Scientist: The target is the bacterial tRNA threonylcarbamoyladenosine biosynthesis protein TsaE: MSTRTEISSVSPEETEAAGERLGRALRPGAVVALTGELGAGKTCFIQGLVRGLGAAVRATSPTFVLVNQYKGRVPIHHVDAYRTQSLTEMIDLGLLELMSGEGVTLIEWADKLRSLLPPDAIHVSIRGVGDEPRQITIHLS

The starting binder is a nanobody, numbered sequentially along its chain: DVQLQASGGGSVQAGGSLRLSCVASQNLSDHDKLGWYRQVPGSQRERVALIFGDITFYAGSVEGRFTISRDNAKNSIYLQMNNLKPEDSAVYYCRAQDNGGYWGQGTQVTVSS

Structure prediction before any mutation:
Amino acid sequence: MSTRTEISSVSPEETEAAGERLGRALRPGAVVALTGELGAGKTCFIQGLVRGLGAAVRATSPTFVLVNQYKGRVPIHHVDAYRTQSLTEMIDLGLLELMSGEGVTLIEWADKLRSLLPPDAIHVSIRGVGDEPRQITIHLS
Amino acid sequence: DVQLQASGGGSVQAGGSLRLSCVASQNLSDHDKLGWYRQVPGSQRERVALIFGDITFYAGSVEGRFTISRDNAKNSIYLQMNNLKPEDSAVYYCRAQDNGGYWGQGTQVTVSS
């Protein structure tokens, strides 16, 4: 049982605004799984999500550290799976515990972690690169 | 314990329109995932539309033809159904996704060719 929405974006500002709309609706325990090519705008969308969750700080990519933490109306766990080589690495970092807690977990490059994601995870794919418009698809299962 | 009452069904010819309404027994919030579902006898219920925050989601079979909306002040959600097809004939239900699995009464939509 699956529904989706598509949002066209012609700028980083529109991509961030789309993320902010979703972020304003999220509840504690939500997991948002992002996919898309390098440069598609995943971090830009996450900047919106973090602002929509009420955080005062701007999200930055956690590629080297794998997880950044922010605080909005709930704790925010910003995960980047780009450099991970195994599901075991992410389990050892406590990903399952983060996703089952009262915070919100936002995952870049989530296709690498598909088997770990909860069935109610919100899936966001961003297509497009360079100067082209982006197509943002959000799936709710 | 939360009850949602759907209404506005009826019979129309293909190409016609109907507007369904659903009233909740308790206050709705922007954090609720509110949806319209339909069921044909012998099949499982299919979610056709959902609203979450200010973002609307649709099944592919109704995209471009159906529009979900909500009015939190009236504790209501709506489904505008345009360009109806015989395949849209079903009992339609509304439900908050987080309401513990309770279904309200459905409303029959029948589209004749």
């Amino acid at each position: 049982m699956s529904t989706r929405t598509e949002i066209s974006s012609v700028s980083p500002e529109e991509t961030e605004a789309a993320g902010e709309r979703l972020g304003r609706a999220l509840r504690p325990g939500a997991v948002v799984a992002l996919t898309g090519e390098l440069g598609a705008g995943k971090t830009c969308f996450i900047q919106g999500l973090v602002r929509g969750l009420g955080a005062a700080v701007r999200a930055t990519s956690p590629t080297f550290v794998l997880v950044n933490q922010y605080k909005g109306r709930v704790p925010i766990h910003h995960v980047d799976a780009y450099r991970t080589q195994s599901l075991t690495e992410m389990i050892d970092l406590g990903l399952l515990e983060l996703m089952s807690g009262e915070g919100v977990t936002l995952i870049e490059w989530a296709d690498k972690l598909r088997s770990l994601l909860p069935p109610d995870a919100i899936h966001v794919s961003i297509r497009g690169v360079g100067d082209e418009p982006r197509q943002i698809t959000i799936h709710l299962s | 314990d939360v009850q949602l009452q759907a209404s506005g069904g009826g019979s129309v010819q293909a190409g016609g329109s109907l507007r369904l309404s659903c009233v909740a027994s308790q206050n709705l919030s922007d954090h609720d995932k509110l949806g319209w579902y339909r069921q044909v006898p012998g099949s499982q219920r299919e979610r056709v539309a959902l609203i979450f925050g200010d973002i609307t989601f649709y099944a592919g079979s109704v995209e471009g033809r159906f529009t979900i909306s909500r009015d939190n002040a009236k504790n209501s959600i709506y489904l505008q159904m345009n360009n109806l097809k015989p395949e849209d004939s079903a009992v339609y239900y509304c439900r908050a996704q987080d309401n513990g699995g309770y279904w309200g009464q459905g409303t029959q939509v029948t589209v004749s060719s």

Colleague: Every structure and effect on binding here is a computed prediction, presumably reasonable but not measured.

Scientist: What happens when the first step changes binder serine 29 to alanine?

Colleague: It is predicted to boost binding, so this design becomes the incumbent, the one to build on and beat. Neither side chain at this CDR1 position keeps steady contact with the target, and nearby binder His31 loses contacts with target Ala25 and Arg27. The contacts don't explain the gain.

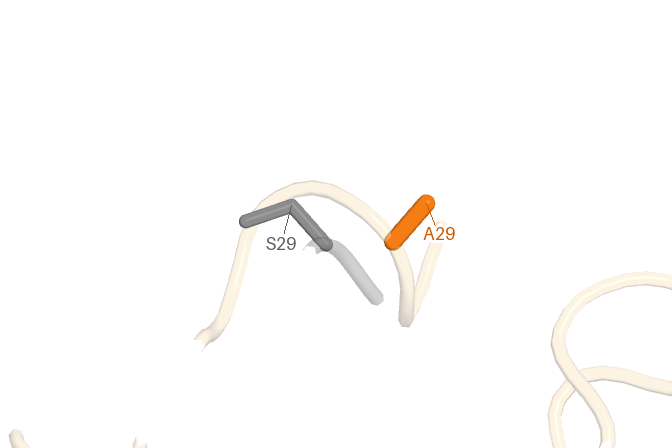
Serine 29 to alanine, with the old binder laid onto the new pose: old side chains are gray, new ones orange and target residues blue, though none is near enough to appear here. The close-ups each come from a single predicted structure, whose polar contacts are dashed; only those that persist from model to model count as bonds in the text.

Scientist: Keeping Ala29, what about aspartate 32 to glycine together with glycine 53 to tyrosine?

Colleague: Predicted binding is much weaker. In the incumbent, CDR1's Asp32 forms a salt bridge with target Arg27, and CDR2's Gly53 just grazes target Ala25. The variant can't be placed reliably. Losing the charge or adding bulk could each be responsible.

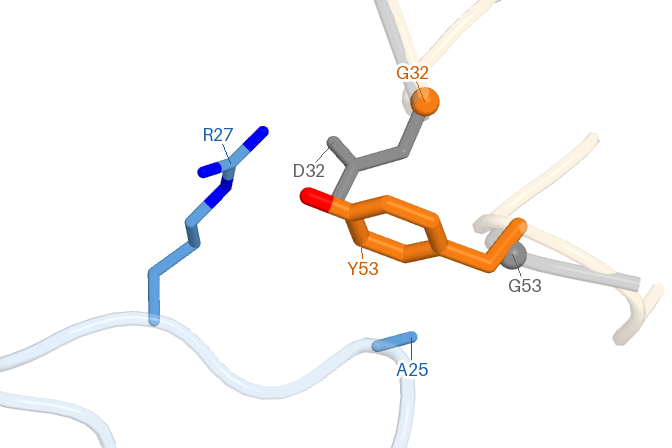
Aspartate 32 to glycine and glycine 53 to tyrosine, laid onto the earlier pose beside target Ala25 and Arg27.

Scientist: And aspartate 32 to arginine?

Colleague: That replacement is predicted to diminish binding sharply. The arginine hydrogen-bonds to the backbone of target Ala25 and lies against target Arg27, but a salt bridge has become a meeting of positive charges. Repulsion probably outweighs the new contacts.

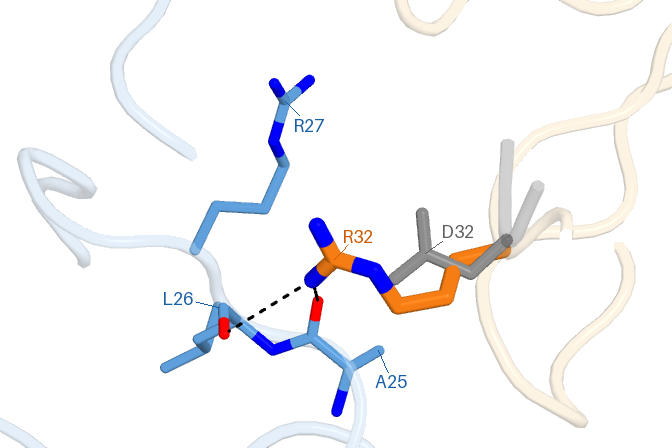
Aspartate 32 to arginine, with target Ala25, Leu26 and Arg27.

Scientist: In CDR2, how do leucine 50 to methionine and alanine 59 to arginine fare together?

Colleague: Predicted binding is about the same, so the incumbent stays. Met50 rests against target Leu140, which leucine only brushes. Arg59, like the alanine, merely skims the start of the target chain. Elsewhere, binder Asp98 gains a salt bridge with target Arg27 while binder Lys33 brings a like charge near it, so these effects may cancel.

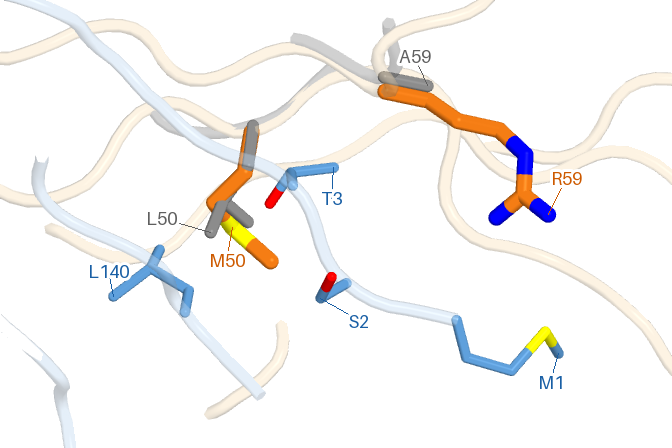
Leucine 50 to methionine and alanine 59 to arginine, with target Met1, Ser2, Thr3 and Leu140.

Scientist: What does phenylalanine 57 to serine do?

Colleague: It makes predicted binding far weaker. This CDR2 ring lies across target strand residues Thr3, Arg4, Thr5, Ile138 and Leu140. With serine, no dependable arrangement of the complex emerges. A small polar side chain presumably can't cover that partly hydrophobic patch.

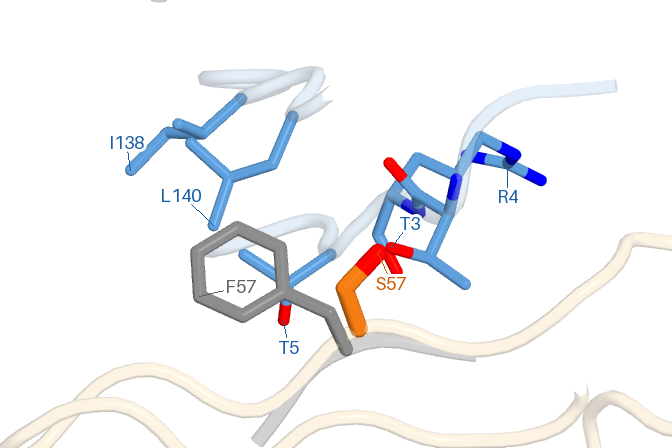
Phenylalanine 57 to serine, laid onto the earlier pose beside target Thr3, Arg4, Thr5, Ile138 and Leu140.

Scientist: How about phenylalanine 52 to isoleucine, also in CDR2?

Colleague: Predicted binding hardly changes, and Phe52 is retained. The ring touches target Leu22, Ala25, Ile122 and Leu140, whereas isoleucine keeps only Leu140. Binder Asp32 gains contact with target Ala25, and binder Asp54 loses its backbone hydrogen bond to target Arg21 and its salt bridge with target Arg24. Despite its broad contact, this ring seems dispensable.

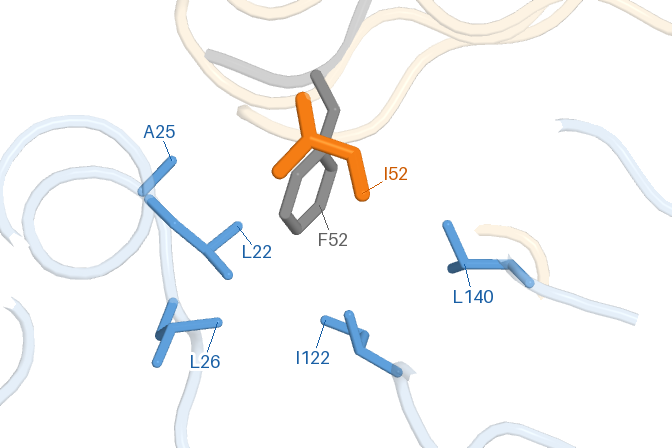
Phenylalanine 52 to isoleucine, with target Leu22, Ala25, Leu26, Ile122 and Leu140.

Scientist: Suppose the step is aspartate 54 to glutamine.

Colleague: Then predicted binding is much weaker. Asp54, in CDR2, forms salt bridges with target Arg21 and Arg24, plus a backbone hydrogen bond to Arg21. The variant's position on the target is uncertain. Glutamine can hydrogen-bond but is neutral and longer, which suggests that a short acidic side chain matters beside this helix.

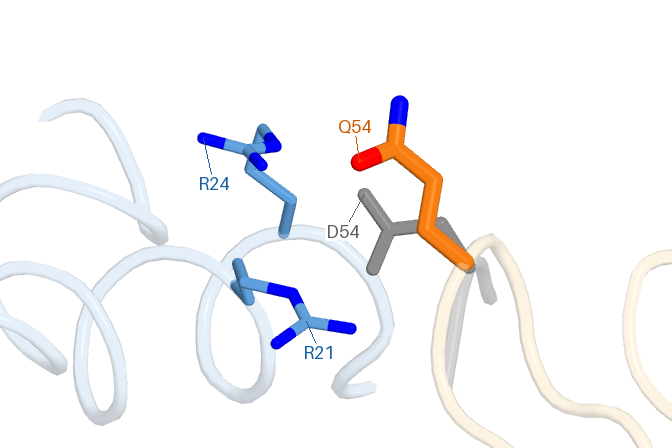
Aspartate 54 to glutamine, laid onto the earlier pose beside target Arg21 and Arg24.

Scientist: What comes of tyrosine 58 to isoleucine?

Colleague: It is predicted to diminish binding, so Tyr58 stays. Either residue at this CDR2 position makes the same backbone-to-backbone hydrogen bond with target Arg4, leaving the loss unexplained by the contacts.

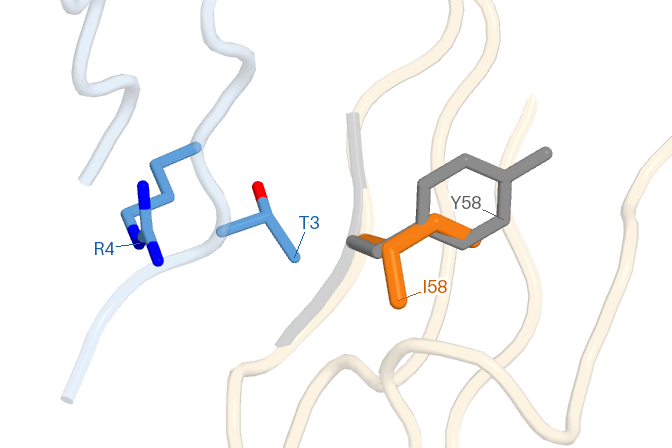
Tyrosine 58 to isoleucine, with target Thr3 and Arg4.

Scientist: And isoleucine 55 to leucine?

Colleague: Predicted binding is stronger, and Leu55 joins Ala29 in the incumbent. Isoleucine at this CDR2 position touches target Thr5, Arg21 and Leu22, while leucine keeps just the helix residues Arg21 and Leu22. Leucine branches farther from the backbone and may fit more comfortably, though no new contact accounts for the gain.

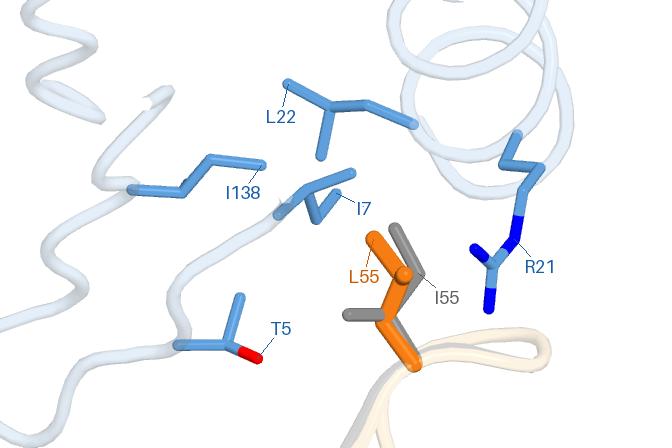
Isoleucine 55 to leucine, with target Thr5, Ile7, Arg21, Leu22 and Ile138.

Scientist: What about pairing phenylalanine 52 to tyrosine with phenylalanine 57 to valine?

Colleague: The pair is predicted to diminish binding greatly. In the incumbent, Phe52 nestles among target Leu22, Ala25, Leu26, Ile122 and Leu140, and binder Phe57 covers the target's strands. The variant has no trustworthy placement. A hydroxyl in nonpolar surroundings could hurt, as could the smaller valine, and this step can't separate them.

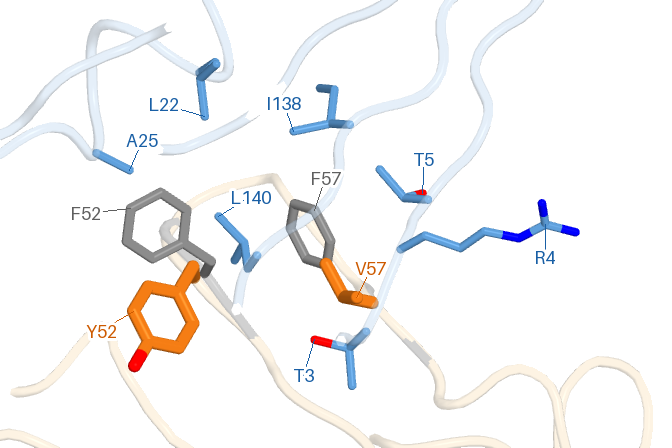
Phenylalanine 52 to tyrosine and phenylalanine 57 to valine, laid onto the earlier pose beside target residues including Thr5, Leu22, Ala25 and Leu140.

Scientist: Then what does phenylalanine 57 to valine do alone?

Colleague: Predicted binding is again far weaker, and the incumbent stands. The complex is too uncertain to assign new contacts, but valine is probably too short to span target Thr3, Arg4, Thr5, Ile138 and Leu140 as the ring does. This replacement suffices for a large loss, so the effect of binder Tyr52 remains unknown.

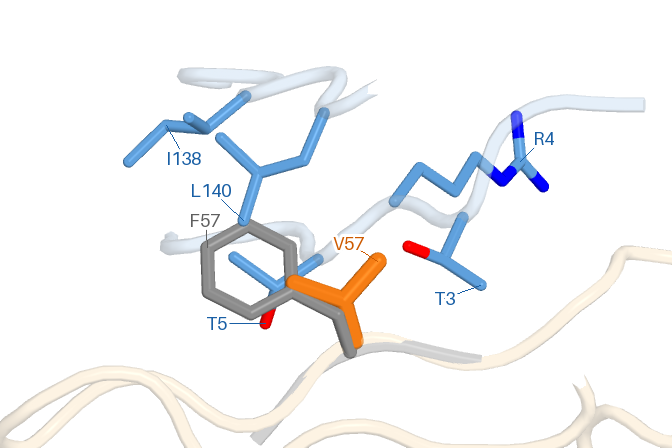
Phenylalanine 57 to valine, laid onto the earlier pose beside target Thr3, Arg4, Thr5, Ile138 and Leu140.

Scientist: How does phenylalanine 52 to leucine fare alongside glycine 101 to aspartate?

Colleague: Together they are predicted to boost binding, and both enter the incumbent. Of the ring's hydrophobic partners, Leu52 keeps only target Ala25. Position 101, in CDR3, has no lasting target contact before or after, although binder Asp98 now leans against target Arg27. Leucine might let the loops settle differently, or the added negative charge might suit this arginine-rich surface. Neither replacement can be credited alone.

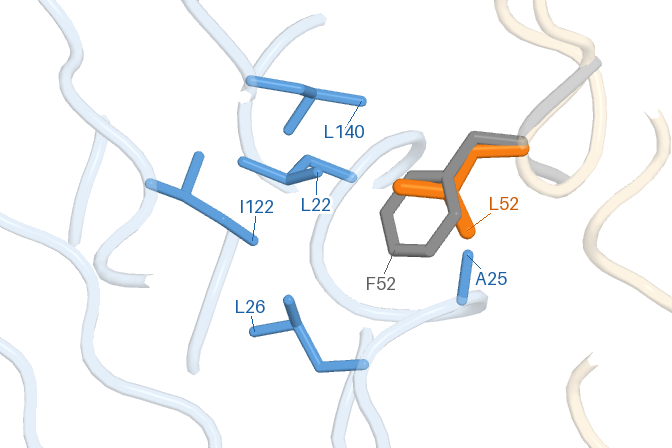
Phenylalanine 52 to leucine, with target Leu22, Ala25, Leu26, Ile122 and Leu140.

Scientist: Within CDR3, what about aspartate 98 to glutamate?

Colleague: Predicted binding is essentially unchanged, so Asp98 stays. Aspartate lies against target Arg27, making a salt bridge and a backbone hydrogen bond with it. The longer glutamate still touches that arginine but loses both bonds, suggesting that they contribute little overall.

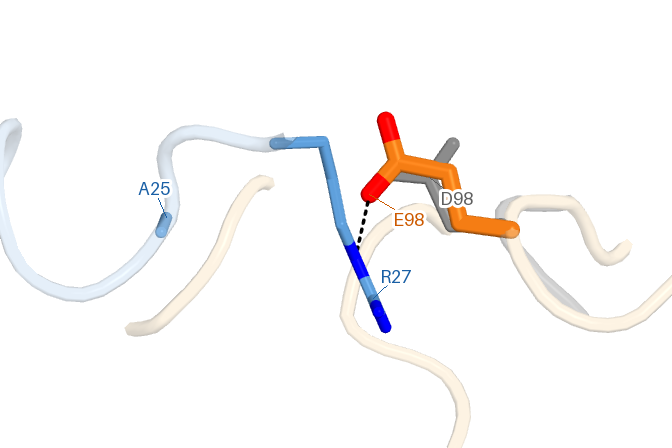
Aspartate 98 to glutamate, with target Ala25 and Arg27.

Scientist: And aspartate 54 to arginine?

Colleague: That is predicted to diminish binding severely. The incumbent's Asp54 sits against target Arg21, held by a salt bridge and a backbone hydrogen bond, whereas the variant finds no convincing position. Arginine would likely repel that partner. Since neutral glutamine also fares badly, losing the aspartate may be enough.

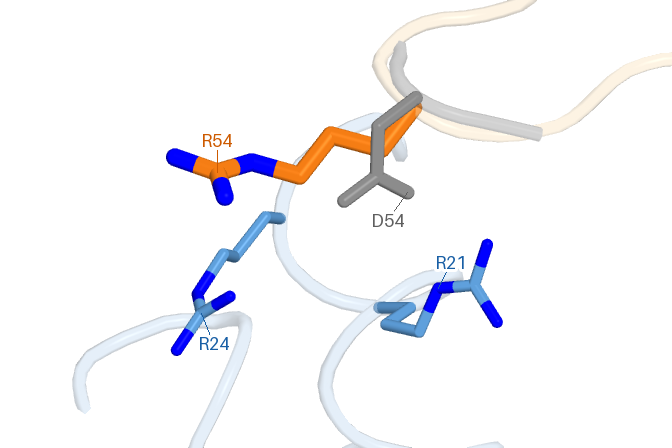
Aspartate 54 to arginine, laid onto the earlier pose beside target Arg21 and Arg24.

Scientist: What happens with phenylalanine 57 to leucine?

Colleague: Predicted binding holds about level, and the incumbent keeps Phe57. Leucine still covers target Thr3, Arg4, Thr5 and Ile138, giving up Leu140. Binder Asp30 and Asp32 gain contacts around target Arg27, while binder Asp54 and Leu55 lose some with target Arg21. Leucine reaches farther than valine or serine, so nonpolar reach seems to matter more than aromaticity.

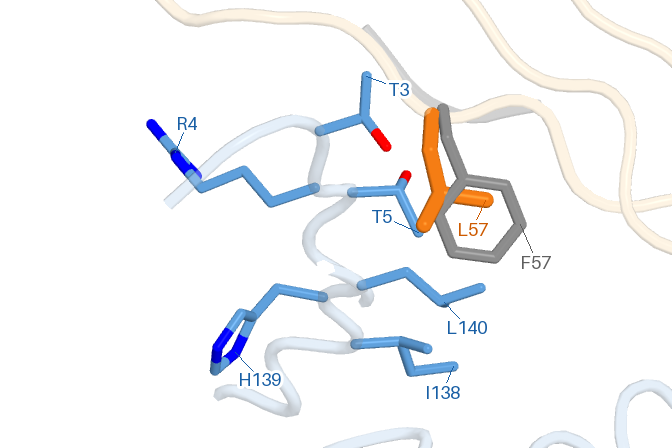
Phenylalanine 57 to leucine, with target Thr3, Arg4, Thr5, Ile138, His139 and Leu140.

Scientist: How about leucine 50 to phenylalanine?

Colleague: There is no appreciable change in predicted binding, so Leu50 remains. The ring turns a glancing contact with target Leu140 into a fuller one, and binder Arg47 also settles against that residue. Binder Asp32 gains a salt bridge with target Arg27 as binder Asp98 loses its snug fit there. As with methionine, closer contact from position 50 brings no evident benefit.

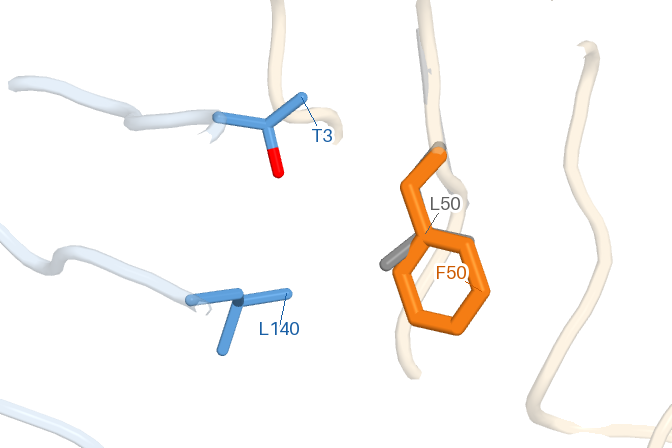
Leucine 50 to phenylalanine, with target Thr3 and Leu140.

Scientist: What about phenylalanine 57 to tryptophan with alanine 59 to asparagine?

Colleague: Predicted binding is far weaker, and neither is kept. Tryptophan retains target Thr5, Ile138 and Leu140 and hydrogen-bonds to the Ile138 backbone, but leaves Thr3 and Arg4. Binder Asn59 loses alanine's light touch on target Ser2 and Thr3. Despite some new contacts elsewhere, the backbone hydrogen bonds from binder Tyr58 to target Arg4 and from binder Asp54 to target Arg21 disappear. The larger ring may push CDR2 off the target strand, but the asparagine could also contribute.

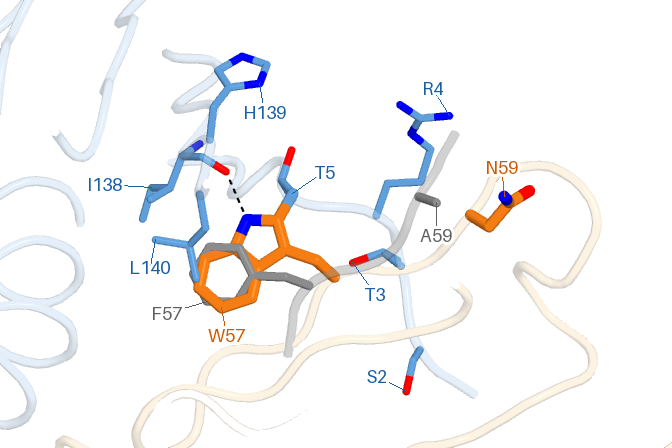
Phenylalanine 57 to tryptophan and alanine 59 to asparagine, with target Ser2 through Thr5 and Ile138 through Leu140.

Scientist: Which design comes out best overall?

Colleague: The one combining serine 29 to alanine, phenylalanine 52 to leucine, isoleucine 55 to leucine and glycine 101 to aspartate. Its predicted binding is far stronger than the starting design's, and its interface is modelled with confidence. Its sequence is: DVQLQASGGGSVQAGGSLRLSCVASQNLADHDKLGWYRQVPGSQRERVALILGDLTFYAGSVEGRFTISRDNAKNSIYLQMNNLKPEDSAVYYCRAQDNGDYWGQGTQVTVSS

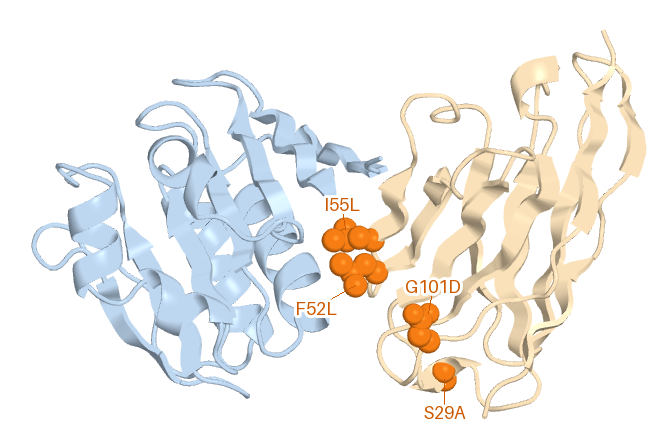
The whole final complex, with the target pale blue, the binder pale orange and side chains that differ from the start as orange spheres.

Scientist: So what does this target want from a binder?

Colleague: The predictions favor an interface carried by CDR2. Binder position 57 needs a sizeable hydrophobic side chain, phenylalanine or leucine, over the target's strands. Aspartate is favored at 54, facing target Arg21, and leucine at 55, against target Arg21 and Leu22. Binder position 52 accepts a nonpolar side chain smaller than phenylalanine. The backbones of binder Thr56 and Tyr58 hydrogen-bond to target Thr5 and Arg4, with tyrosine preferred over isoleucine at 58.

Around that core, binder position 98 meets target Arg27 with either aspartate or glutamate. In the binder's framework, Glu46 touches target Met1, Arg47 hydrogen-bonds to target Thr3 and the backbone of Leu140 and Ser141, and Glu63 pairs with target Arg4, though no step tests these framework positions.

The predictions argue against arginine at binder positions 32 and 54, where it faces target arginines, and against glutamine at 54 or serine or valine at 57. Tryptophan at 57 is suspect, though it appears only alongside another replacement.